Interviewer: The target is a 3D domain-containing protein from Candidatus Liptonbacteria.

Target sequence: MPRAGRVSVAERYVTITAYSSTPEETDDTPFITASGTHVREGVVAANFLPLGTAVKIPELYGDRLFVVEDRMHERNSDKLDIWMPTKAEAKQFGRQTARIVVIR

Starting nanobody, numbered sequentially: QVQLQESGGGLVQAGGSLRLSCAASGTILSERISGWYRQAPGKEREFVATILINGITMYADSVKGRFTISRDNAKNTVYLQMNSLKPEDTAVYYCAVLEFSGNRRAYWGQGTQVTVSS

Co-folded model of the target and the binder:
């Protein structure tokens, strides 16, 4: 990771889950995120970060960049939810605690 | 109730430009997330561009650098400036405004046809 003259970042450990989009779960907008974008790989949902925030999950995905484009149910104030293409992938991911790095 | 009126669509040659407008009534666009989506025949509707309440914009990869979303709060209107148009941009373009609370809901305009010919 190149860090000379780098942007200051916030790090924290969070519970990470995964989700997918299916027509059965919503009436109108199964593939539209809370920010109005279309779901795709690299999208995460979180309630504790502003929409548009970039994060990394080094222990799980190295330098891969994720962007907070979606929201979770209000009761999930401390979690990060990774969008995945299929329900099977989301179930296989399960629930993990890992460090996230907020890039801005 | 929320009403969205798109305009500005039409036939244009490849490489050309169009500006779409979406005038809103029954809602205040500066207080909601709004955006543009498109649907070509035989395809699912896809995201094009969105503008957040705070003015941050996001774009589909296929249109980045060519399309610009903007909002005029005084006119309660959201725009899509489309430059360097390609035949692949041919679609019905829809404006949408998102209701974001518990149950997600979108209000859609009727759509405006954009046809890009070579």
């Amino acid at each position: 990771m190149p860090r000379a003259g780098r942007v200051s970042v916030a790090e924290r450990y969070v519970t990470i889950t995964a989700y997918s989009s299916t027509p059965e779960e919503t009436d109108d907008t199964p593939f539209i995120t809370a920010s109005g974008t279309h779901v795709r790989e690299g999208v995460v949902a979180a309630n504790f970060l502003p929409l548009g925030t970039a994060v990394k999950i080094p222990e799980l995905y190295g330098d891969r960049l994720f962007v907070v484009e979606d929201r979770m149910h209000e009761r999930n104030s401390d979690k990060l939810d990774i969008w995945m293409p299929t329900k099977a992938e989301a179930k296989q991911f399960g629930r993990q605690t890992a460090r996230i790095v907020v890039i801005r | 109730q929320v009403q969205l009126q798109e305009s500005g669509g039409g036939l244009v040659q490849a490489g050309g430009s169009l500006r779409l407008s979406c005038a809103a009534s029954g809602t205040i666009l500066s207080e909601r997330i709004s955006g543009w989506y498109r649907q070509a025949p035989g395809k699912e509707r896809e995201f094009v561009a969105t503008i957040l309440i705070n003015g941050i914009t996001m774009y589909a990869d296929s249109v980045k650098g060519r399309f610009t979303i903007s909002r005029d709060n005084a006119k309660n209107t959201v725009y899509l400036q489309m430059n360097s148009l390609k035949p692949e941009d041919t679609a019905v373009y829809y404006c949408a405004v998102l209701e974001f609370s518990g149950n997600r809901r979108a209000y859609w305009g009727q759509g405006t046809q954009v046809t890009v010919s070579s």

Designer: All structures and outcomes here come from computation, not from measurement.

Interviewer: What happens with Ile33Phe and Leu52Val?

Designer: The pair ranks far worse than the start, our reference. Ile33 in CDR1 and Leu52 in CDR2 both rest against the target's Ser35, and Leu52 also reaches its Leu51. The variant has no reliable placement, so either the added ring or the shortened side chain could be responsible.

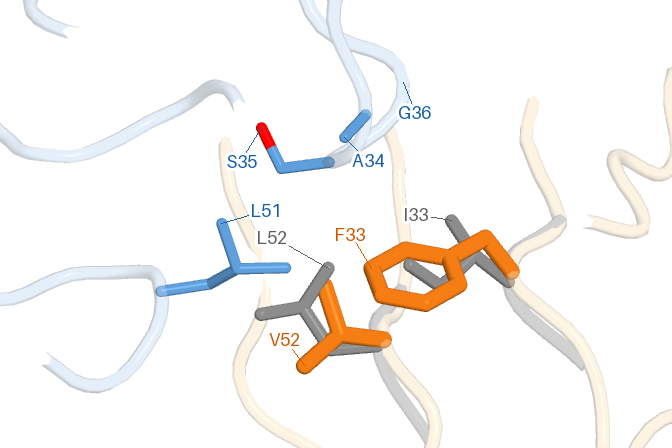
Ile33Phe and Leu52Val overlaid on the reference pose near target Ser35 and Leu51, with old side chains gray, new ones orange and target residues blue. Throughout, dashed lines are the polar contacts of just the one model drawn; only those that persist from model to model count as bonds in the text.

Interviewer: And Thr50Ile?

Designer: It ranks much lower. Thr50 in CDR2 hydrogen-bonds to the backbone of target Ser35 and lies against Gly36. Isoleucine is larger and lacks the hydroxyl, which may explain why no dependable pose emerges.

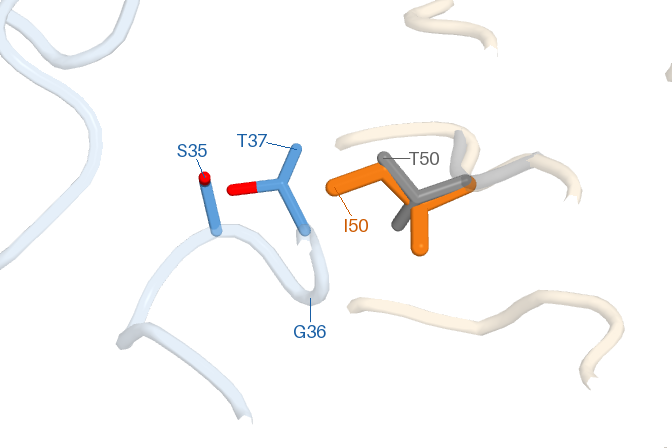
Thr50Ile overlaid on the reference pose beside target Ser35 and Gly36.

Interviewer: Next come Met58Tyr and Phe100Leu.

Designer: Together they rank far worse. Met58 in CDR2 covers the target's Ser35, Thr37 and Glu69, while Phe100 in CDR3 meets its Ala34 and Arg71. One site gains a rigid ring and the other loses one, but the uncertain pose leaves the cause open.

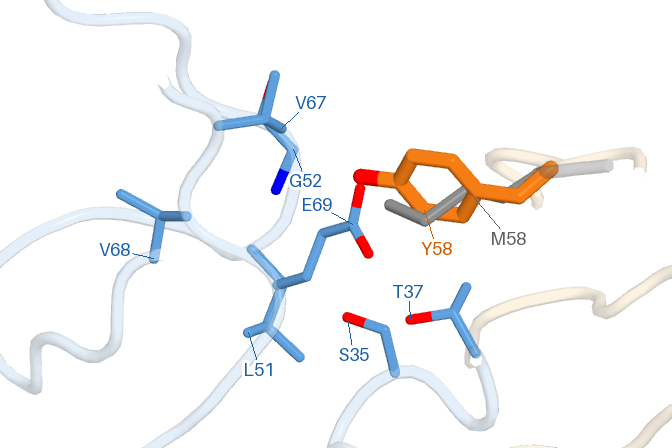
Met58Tyr near target Ser35, Thr37 and Glu69.

Interviewer: What about Met58Tyr with Arg104Ile?

Designer: Again the design ranks far lower, without a trustworthy pose. Arg104 in CDR3 leans on target Ala34 and forms a salt bridge with Asp70. Isoleucine cannot pair with that acid, though the tyrosine may also contribute.

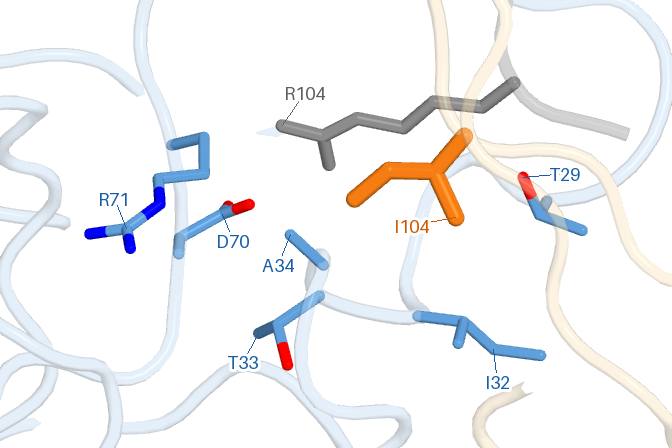
Arg104Ile overlaid on the reference pose near target Ala34 and Asp70.

Interviewer: How do Leu98Val and Phe100Tyr fare?

Designer: They rank worse, though less severely. Leu98 in CDR3 makes a hydrophobic contact with target Ile32, which the shorter valine might not reach, and tyrosine adds a polar tip to the ring beside Ala34. The pose is too uncertain to confirm either effect.

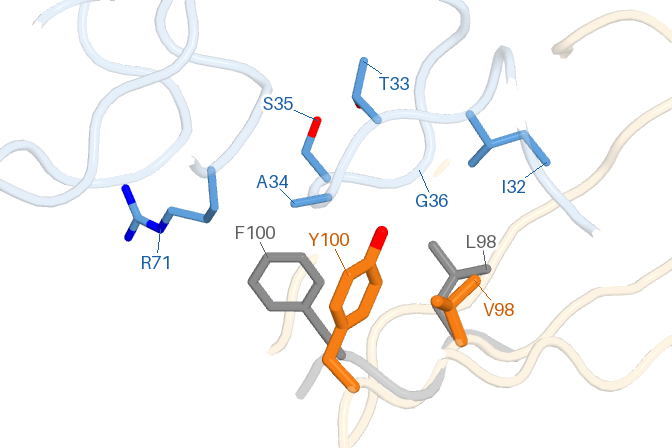
Leu98Val and Phe100Tyr overlaid on the reference pose near target Ile32, Ala34 and Arg71.

Interviewer: Suppose Phe100Leu comes with Arg32Ala?

Designer: That ranks far worse and yields no convincing placement. The nanobody's Arg32 in CDR1 has no consistent target contact, which casts suspicion on losing the ring against target Ala34 and Arg71. Still, Arg32 could help shape its own loop.

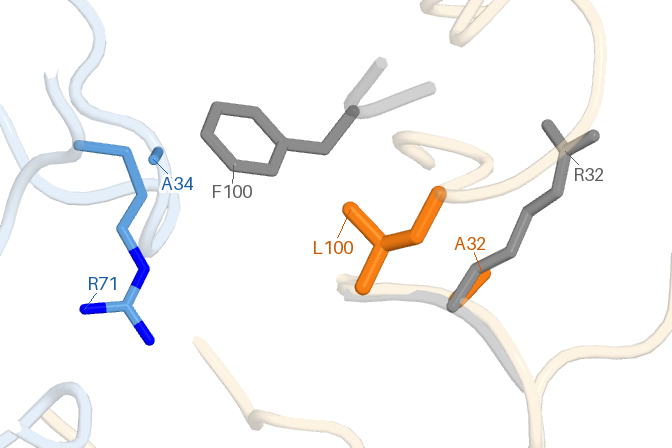
Arg32Ala and Phe100Leu overlaid on the reference pose, with target Ala34 and Arg71.

Interviewer: What does Arg104Tyr do alone?

Designer: On its own it ranks much lower, with the pose unresolved. A neutral ring replaces the flexible, positive side chain that reaches target Asp70, so I infer that charge, flexibility or both matter here.

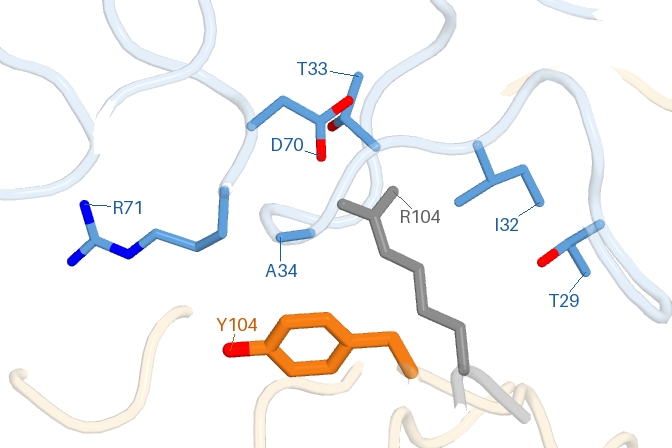
Arg104Tyr near target Ala34, Asp70 and Arg71.

Interviewer: And Met58Tyr with Ala106Tyr?

Designer: Far worse is how it ranks, so the start remains the reference. Ala106 in CDR3 only grazes target Thr29, and a ring there might crowd it. No firm pose emerges. Met58Tyr recurs in these losses, but never by itself.

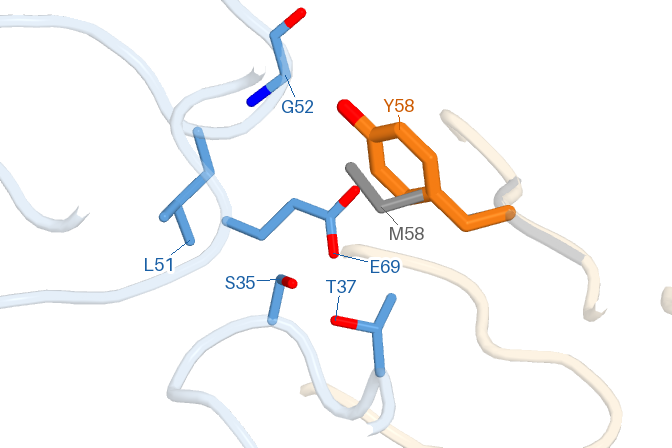
Met58Tyr overlaid on the reference pose near target Ser35, Thr37 and Glu69.

Interviewer: This round combines Thr50Ser, Met58Phe and Arg104Lys.

Designer: It ranks better and becomes the reference, carrying all three swaps forward. Ser50 keeps the hydrogen bond to target Ser35's backbone and the contact with Gly36. Phe58 still covers Ser35 and Thr37 but trades Glu69 for Leu51 and Gly52, a strand surface suited to a nonpolar ring.

Lys104 gives up Ala34 and the Asp70 salt bridge, instead settling against target Thr29 and hydrogen-bonding to it and to Ile32's backbone. The nanobody's Ile33 loses its packing against Ser35. This round cannot divide the credit, but it shows that the salt bridge is dispensable.

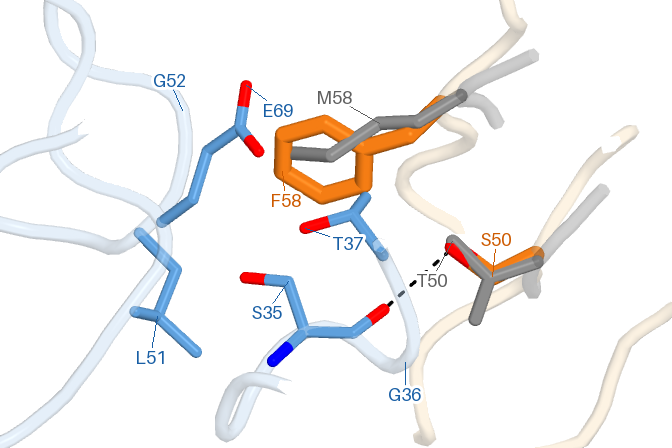
Thr50Ser and Met58Phe among target Ser35, Gly36, Thr37, Leu51 and Gly52.

Interviewer: What about Ile33Thr and Ile56Phe?

Designer: The pair ranks higher, and both enter the reference. Ile33 was only brushing the target loop, whereas Thr33 hydrogen-bonds to the backbone of Ala34 and nestles against Ser35. In CDR2, Ile56 hardly reached target Leu51, while Phe56 lies against Gly52, where the lack of a side chain can let a ring approach closely. Leu98 also picks up target Ala34. Either swap could supply the gain.

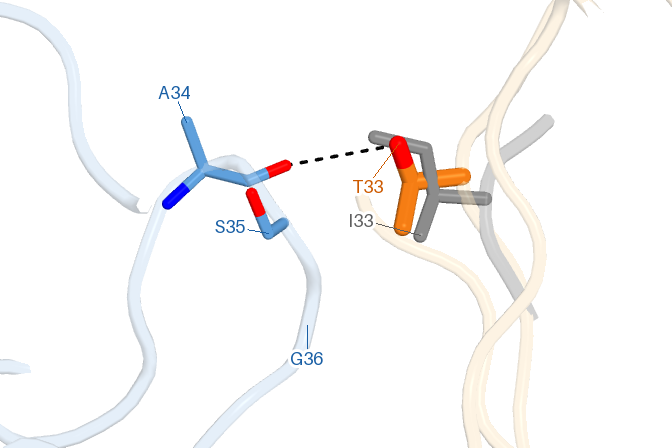
Ile33Thr beside target Ala34, Ser35 and Gly36.

Interviewer: Now Thr33Val, Leu52Gln and Asn103Asp?

Designer: These rank far worse. Valine resembles threonine in shape but lacks its hydroxyl, and the bond to target Ala34 disappears, leaving only glancing contact. Gln52 gains a hydrogen bond to Ser35's backbone but drops Leu51, and Leu98 loses Ala34. Position 103 in CDR3 makes no lasting contact either way. The new bond apparently cannot offset the losses.

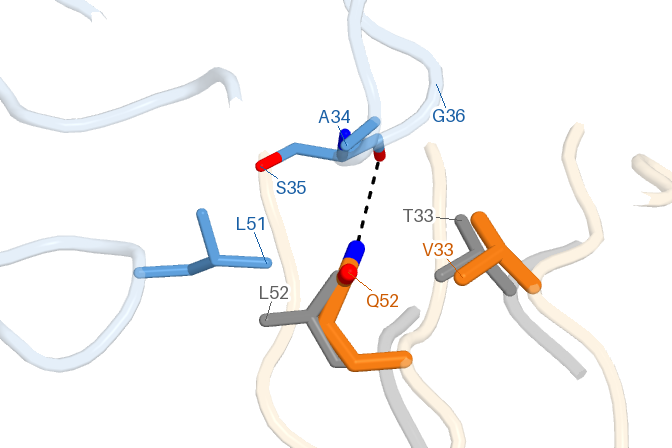
Thr33Val and Leu52Gln near target Ala34, Ser35 and Leu51.

Interviewer: How about Thr33Asn with Ala106Gly?

Designer: That design ranks much lower and has no credible pose. Asparagine is polar, but may not reproduce threonine's bond to target Ala34. Ala106 only skims target Thr29 and Ile32, though glycine could loosen CDR3.

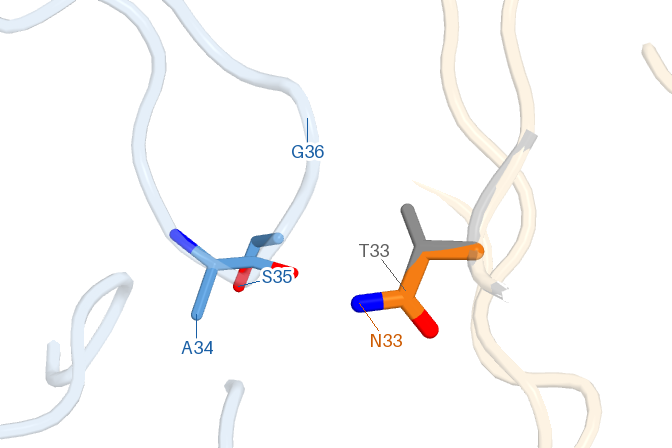
Thr33Asn overlaid on the reference pose beside target Ala34 and Ser35.

Interviewer: Then Ser50Leu, Leu98Lys and Ala106Tyr?

Designer: The combination ranks far lower, with its placement in doubt. It removes the hydroxyl that bonds to target Ser35, introduces a charge where Leu98 meets nonpolar Ile32 and Ala34, and adds bulk near Thr29. Any of these could hurt.

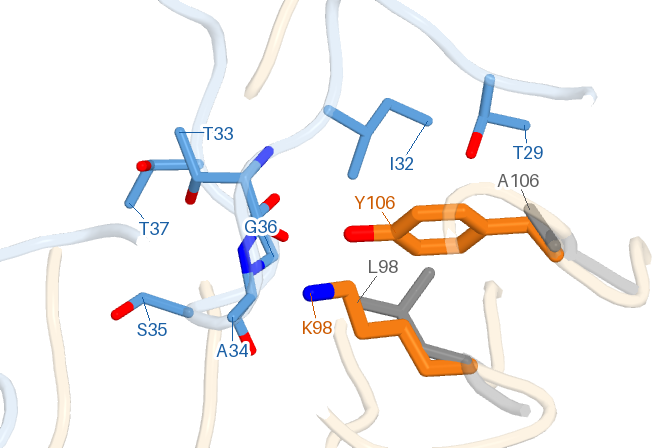
Leu98Lys and Ala106Tyr overlaid on the reference pose near target Thr29, Ile32 and Ala34.

Interviewer: What do Ser50Gln and Arg105Thr give?

Designer: A design that ranks far worse, again lacking a reliable pose. Glutamine can hydrogen-bond but may be too long for the space beside target Ser35 and Gly36. Arg105 in CDR3 has only slight contact with target Thr29, yet its swap cannot be excluded.

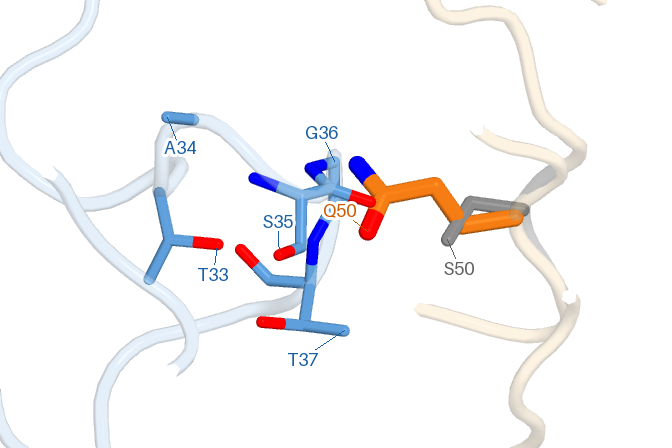
Ser50Gln overlaid on the reference pose beside target Ser35 and Gly36.

Interviewer: And going back with Ser50Thr?

Designer: It ranks worse. Threonine retains the backbone bond to target Ser35 and the Gly36 contact, and adds packing against Ser35, so lost contacts don't explain it. Its extra methyl may crowd the loop. This isolates serine as the better residue in the current design.

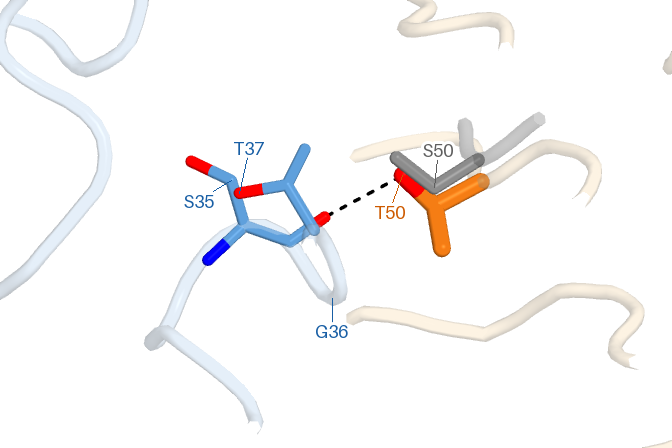
Ser50Thr beside target Ser35, Gly36 and Thr37.

Interviewer: What about Ser50Leu by itself?

Designer: Alone, it ranks much worse, and no pose is dependable. Leucine's side chain cannot bond to target Ser35 and needs more room against Gly36. The swaps at this position together suggest that both small size and a hydroxyl count.

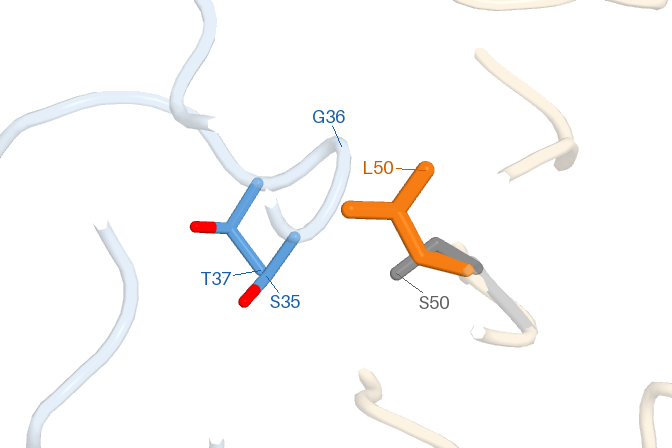
Ser50Leu overlaid on the reference pose beside target Ser35 and Gly36.

Interviewer: How does Leu52Ile turn out?

Designer: It ranks better and joins the reference. Isoleucine touches the same target residues, Ser35 and Leu51, while nearby Phe58 regains its contact with Leu51. Branching closer to the backbone may let these hydrophobic side chains fit together more snugly.

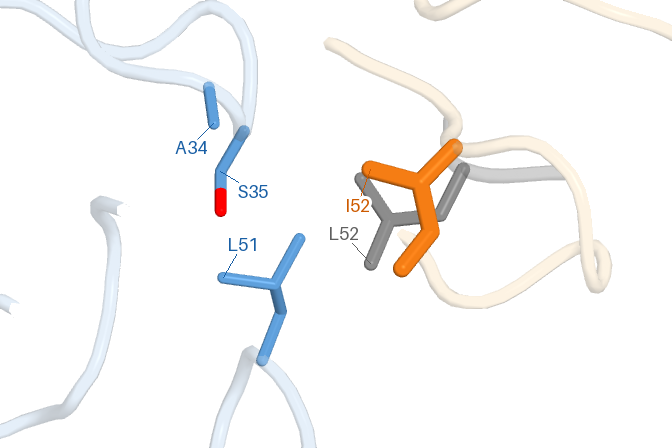
Leu52Ile near target Ala34, Ser35 and Leu51.

Interviewer: And Leu98Tyr?

Designer: This one ranks lower, so leucine stays. Tyrosine keeps target Ile32 but loses Ala34. The nanobody's Phe100 gains contact with target Thr33, while its framework Tyr37 loses a hydrogen bond to the backbone of target Thr37. The larger ring seems to shift its neighbors.

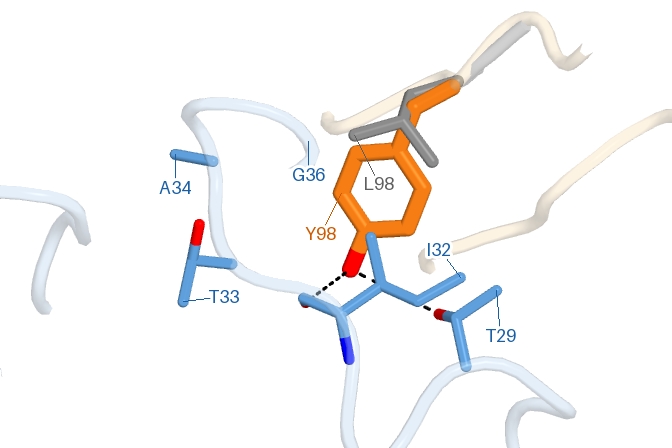
Leu98Tyr near target Ile32, Thr33 and Ala34.

Interviewer: Which design is best overall?

Designer: The one carrying Ile33Thr, Thr50Ser, Leu52Ile, Ile56Phe, Met58Phe and Arg104Lys. It ranks far better than the start, and its predicted interface is moderately confident.

Final sequence: QVQLQESGGGLVQAGGSLRLSCAASGTILSERTSGWYRQAPGKEREFVASIIINGFTFYADSVKGRFTISRDNAKNTVYLQMNSLKPEDTAVYYCAVLEFSGNKRAYWGQGTQVTVSS

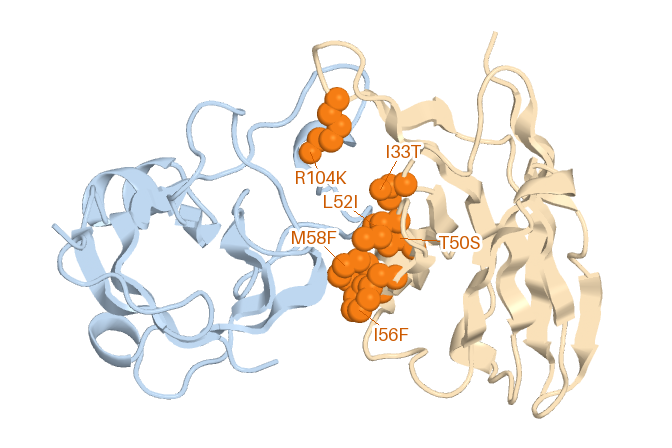
The final complex, with the target pale blue, the nanobody pale orange and changed side chains as orange spheres.

Interviewer: What does this target want from a binder?

Designer: The predictions favor a close fit around its loop from Ile32 to Thr37, largely through backbone hydrogen bonds. Small hydroxyl side chains suit that job: the nanobody's Thr33 bonds to Ala34, and Ser50 to Ser35. Framework Tyr37 adds bonds to Gly36 and Thr37.

Hydrophobic side chains surround those bonds. The nanobody's Ile52, Phe56 and Phe58 cover the target's Leu51 and Gly52 patch, while Leu98 and Phe100 cover Ile32 and Ala34. Flexible, positive Lys104 reaches target Thr29 and Ile32. In the framework, Phe47 lies against the target's Gly36 and Thr37, Trp108 meets Ile32, and Arg45 pairs with Asp28, though no round tests these.

The clearest things to avoid are anything larger than serine at nanobody position 50 and tyrosine at 98 or 104. With less certainty, because those swaps come in groups, the predictions also discourage losing the hydroxyl at 33, making 52 polar, placing tyrosine at 58 or replacing Phe100.